Antibody replacements against a Dyadobacter DNA-binding protein

The target is a UPF0278-family DNA-binding protein from Dyadobacter, possibly one domain of it. Its site is a helical surface mixing hydrophobic, polar and charged side chains.

Target: MDQLDSFDRDIHSMTGFIENIENALALLSLDCNADPAVYAELVRNKMDYAGLLEDVKKKREAYIVSRQQNATGKATAATKKEYDRRNKAYLSTRSNYLKPGDN

Starting antibody Fv: VH: EVQLVESGGGLIQPGGSLRLSCSASEFFSYIDQFTWVRQAPGKGLEWVSIIRPYGRTNYADSVKGRFSISRDDSRNTLYLQMNSLRAEDTAVYYCARLYISPEGSFLAGALDIWGQGTMVTVSS VL: QSALTQPPSASGSPGQSVTISCTGTRSDVGLGNSISWYQQHPGKAPKLIISEGSKRPSGVPARFSGSKSGNRASLTVSGLQTEDEADYYCSSSSLLLSKVVFGTGTKVTVL

H: and L: mark the binder's heavy and light chains, and unprefixed residues are the target's. Numbering is sequential along each chain, not an antibody scheme. Each variant is compared with the parent, the best design so far. All structures and binding effects are computed, not measured, and may be mistaken.

1. What is the verdict on H:P53V/L:L96D? Result: predicted to be beneficial, and this becomes the parent. H:V53 keeps proline's contact with L52 and adds Y49. L:D96 gives up L42 and a backbone hydrogen bond to N45, settling against the like-charged E41. The pose shifts, trading several heavy-chain hydrogen bonds for CDR-H3 contacts with F17 and N20. Better hydrophobic packing may outweigh the repulsion, but neither replacement is tested alone.

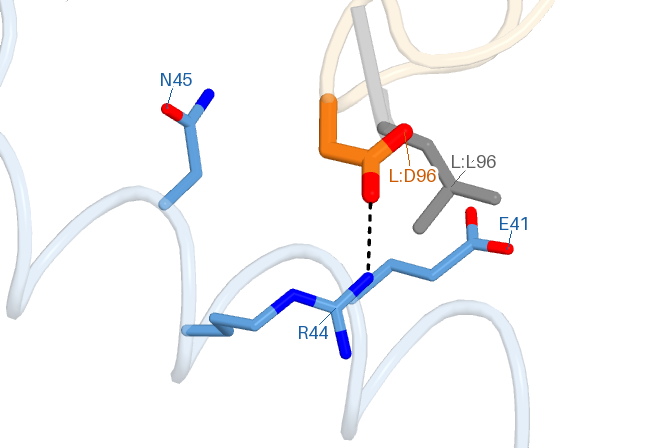
L:L96D near E41, R44 and N45, with the old side chain gray, the new one orange and target residues blue. In every panel, a dashed line is a polar contact in that particular model; the description keeps to bonds found in a majority of the models.

2. Would H:I31Y/L:R26L be a step backward? Result: yes, predicted binding worsens. H:Y31 retains isoleucine's packing on D10, M14 and F17 and adds a hydrogen bond to D10, but L:L26 cannot replace arginine's salt bridge to D31. That loss, or the bulkier ring in a shifted pose, could be responsible.

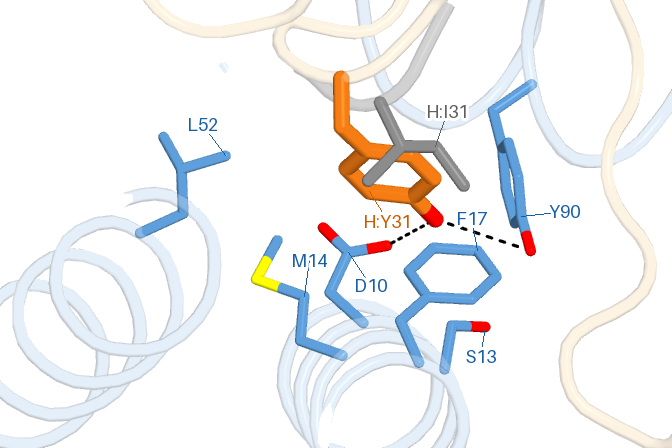
H:I31Y beside D10, M14 and F17.

3. Is H:Y30K/H:P102L likely to harm binding? Result: yes, it is predicted to be harmful. H:K30 still lies against Y90 and R94 but loses tyrosine's V56 contact and the hydrogen bonds to D10, Y90 and R94. H:L102 keeps S13 and F17 and adds G16, yet the backbone bonds from H:102 and H:G104 to N20 disappear. Both loops seem less well anchored.

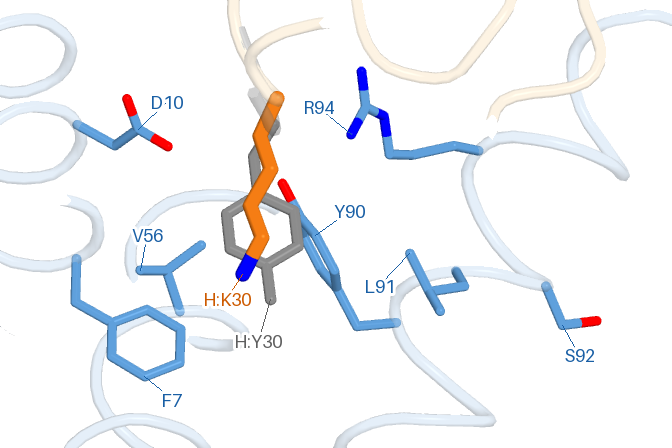
H:Y30K among D10, V56, Y90 and R94.

4. How does H:I31L/H:T57D/H:Y59L affect binding? Result: the prediction is neutral, and the parent stays. H:L31 holds D10 and M14 but loses F17, H:D57 drops threonine's hydrogen bond to D102, and H:59 has no lasting contact either way. Hydrogen bonds gained with D10, Y49 and N45 in the shifted pose may compensate.

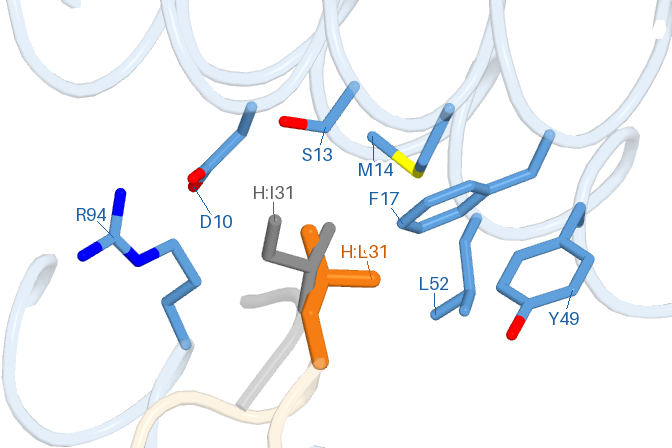
H:I31L near D10, M14 and F17.

5. Is H:F106W/L:L95I predicted to improve on the parent? Result: yes, and it becomes the new parent. The larger ring of H:W106 extends from A24 to L27, while L:I95 keeps leucine's contacts with V38 and L42. H:R52 and the L:D96 backbone gain hydrogen bonds to N45, though H:R56 stops packing on D48. Wider hydrophobic coverage and firmer bonding to N45 plausibly both help.

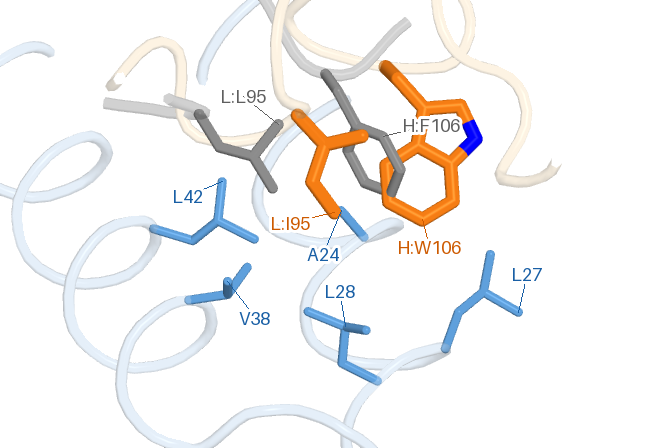
H:F106W and L:L95I with A24, L27, V38 and L42.

6. How does binding shift, if at all, with H:R52H/H:G104K? Result: predicted binding shifts sharply downward. Shorter and mostly uncharged, H:H52 loses arginine's salt bridge to E41 and hydrogen bond to N45. H:K104 only grazes N20, which glycine's backbone bonds to. H:R56 picks up E41 as the pose moves, but CDR-H1 loses contacts with F7 and D10.

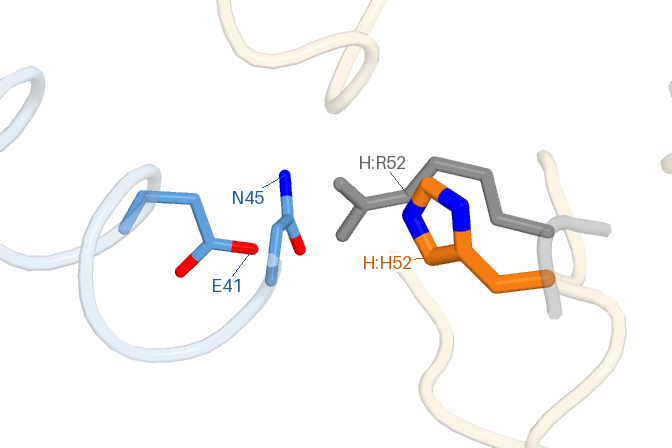
H:R52H facing E41 and N45.

7. What is the verdict on H:F28L/H:S29D? Result: detrimental, by prediction. H:28 has no lasting target contact in either form, while H:D29 trades serine's faint touch on D10 for a salt bridge to R9. The binder adopts a different pose, so the new bridge may come at the expense of the overall fit.

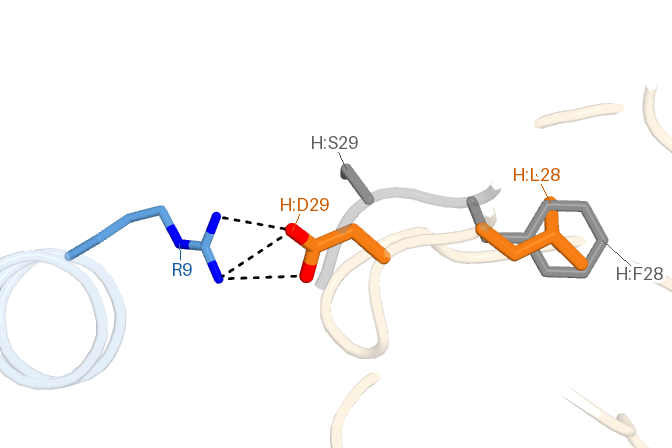
H:F28L and H:S29D, with the target's R9.

8. Would H:F28W/H:I31S set the binder back? Result: yes, modelled binding worsens greatly. H:W28 remains off the target, and the small, polar H:S31 scarcely reaches D10, M14 and F17, where isoleucine packs. Leaving this largely hydrophobic patch uncovered is a likely cost, despite a new hydrogen bond from H:E103 to H12.

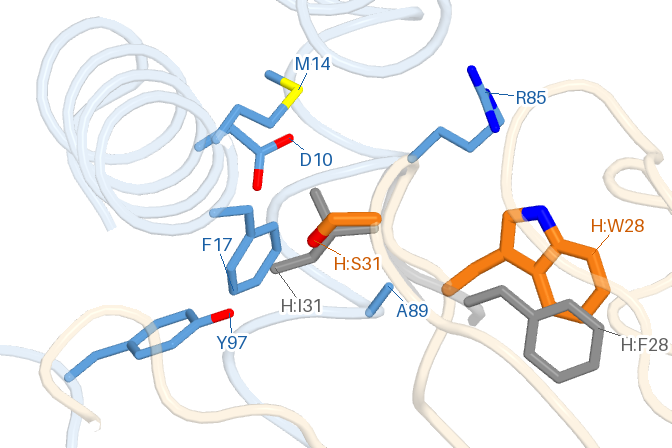
H:F28W and H:I31S, with D10, M14 and F17.

9. Is H:V53F/H:S105R likely to be harmful? Result: yes, a large loss is expected. H:F53 meets Y49 and L52 just as valine does, and H:R105 loses serine's marginal contact with N20. The pose shifts, giving the light chain I21, A24 and L28 while CDR-H1 loses contacts with F7, D10 and F17. The ring may be too large for valine's place.

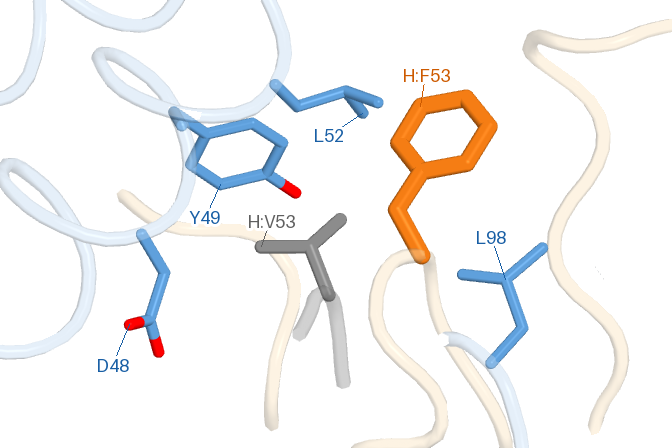
H:V53F against Y49 and L52.

10. What effect does H:G104S/L:I95L have on binding? Result: unfavourable, as predicted binding suffers. H:S104 preserves the backbone bond to N20, but L:L95 loosens isoleucine's hold on V38 and L42, and L:D96 loses L42. Leucine does pack here in an earlier parent, so its fit probably depends on the pose and surrounding residues.

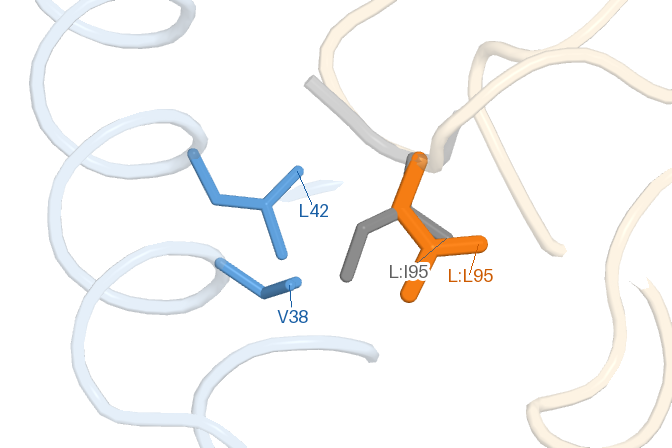
L:I95L beside V38 and L42.

11. Is H:I31M/H:P102Y expected to improve on the parent? Result: no, it is a large step backward. H:M31 keeps D10 and M14, and H:Y102 keeps S13, but both lose F17, and proline's backbone bond to N20 goes too. H:Y30 also leaves F7. L:L97 reaches F17 in the shifted pose, apparently without making up for these losses.

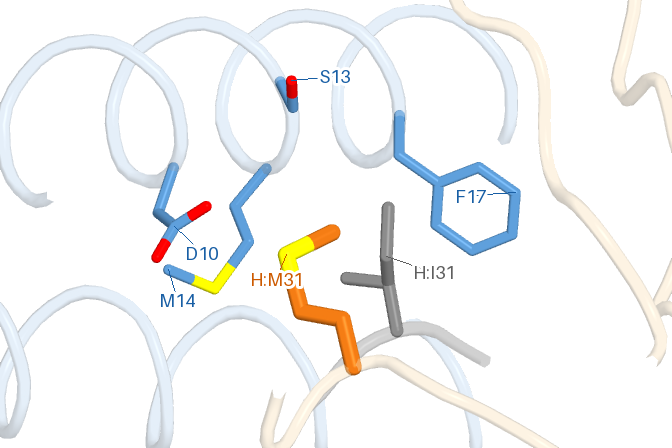
H:I31M near D10, M14 and F17.

12. Which way does binding move with H:R52K/H:I100L/L:G32L? Result: upward in the prediction, making this the parent. H:K52 preserves the E41 salt bridge and N45 hydrogen bond, H:L100 packs on F17 as isoleucine does, and L:32 stays clear of the target. In the shifted pose H:L107 leaves F17, but H:R56 adds bonds to E41 and N45, which may explain the gain.

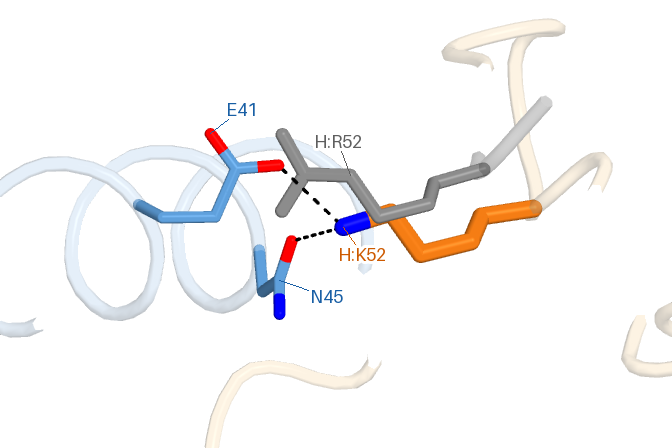
H:R52K facing E41 and N45.

13. What is the verdict on H:I31V/L:S54T/L:P57A? Result: predicted to be neutral, so the parent stays. H:V31 keeps D10, M14 and F17 and also meets S13, while neither light-chain position engages the target before or after. Valine, branched like isoleucine, seems sufficient for this patch.

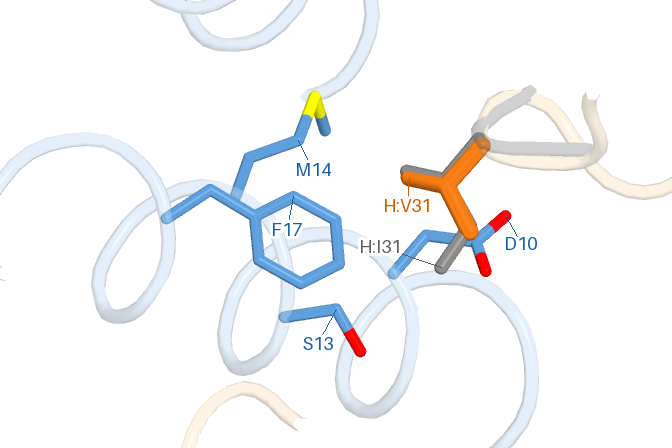
H:I31V among D10, S13, M14 and F17.

14. Would H:R56M/H:N58D be a step backward? Result: yes, a large one in the prediction. The variant cannot be placed reliably, so its contacts are unknown. In the parent, H:R56 forms salt bridges with E41 and D48 and a hydrogen bond to N45, while H:N58 brushes E41. Removing a positive charge and adding a negative one probably suits this acidic patch poorly.

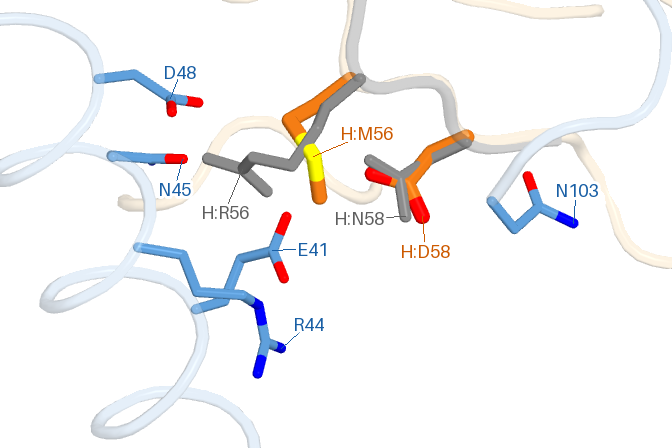
H:R56M and H:N58D laid onto the parent's pose, near E41, N45 and D48.

15. Is H:I31V/H:Y54R/L:S98T likely to harm binding? Result: no, it is likely neutral, and the parent stays. H:V31 exchanges D10 for S13. H:R54 keeps D48 and G51 and turns tyrosine's hydrogen bond with D55 into a salt bridge, but loses L52. L:T98 gains E41 while L:D96 leaves V38. These trades appear to balance.

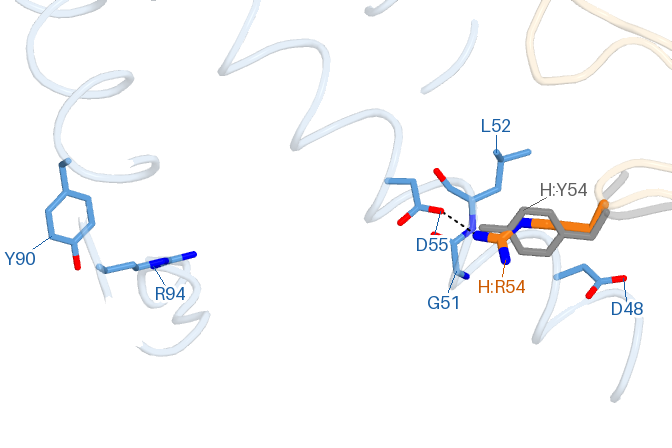
H:Y54R near D48, G51, L52 and D55.

The best design is variant 12, carrying H:R52K/H:P53V/H:I100L/H:F106W/L:G32L/L:L95I/L:L96D. It is predicted to bind far better than the start, with moderate confidence in the modelled interface.

Final Fv: VH: EVQLVESGGGLIQPGGSLRLSCSASEFFSYIDQFTWVRQAPGKGLEWVSIIKVYGRTNYADSVKGRFSISRDDSRNTLYLQMNSLRAEDTAVYYCARLYLSPEGSWLAGALDIWGQGTMVTVSS VL: QSALTQPPSASGSPGQSVTISCTGTRSDVGLLNSISWYQQHPGKAPKLIISEGSKRPSGVPARFSGSKSGNRASLTVSGLQTEDEADYYCSSSSIDLSKVVFGTGTKVTVL

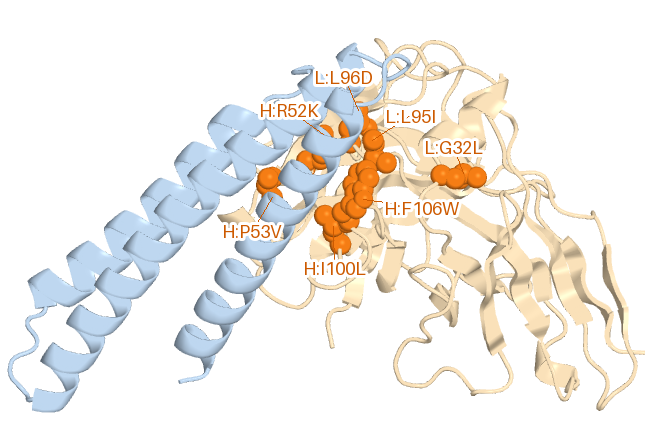
The final complex, with the target pale blue, the binder pale orange and side chains that differ from the start as orange spheres.

Because replacements come in groups, single-position preferences are inferences. The predictions favor long, positive side chains facing E41, N45 and D48: lysine or arginine at H:52 and arginine at H:56. At H:54, tyrosine or arginine can engage D55.

Hydrophobic contacts appear to need the right size and shape. The predictions favor tyrosine at H:30 across F7, D10, V56 and K59, and a compact aliphatic residue at H:31 over M14 and F17. Leucine or isoleucine at H:100 and proline at H:102 also cover F17. Valine suits H:53 against Y49 and L52, and isoleucine suits L:95 against V38 and L42. Tryptophan at H:106 arrives with an improvement, though it is not among the final design's main contacts.

The predictions argue against removing positive charge from CDR-H2, putting serine at H:31, enlarging H:53 to phenylalanine, or replacing H:P102 and H:G104 in CDR-H3. An added hydrogen bond or salt bridge is no guarantee of better predicted binding when other contacts or the pose change with it.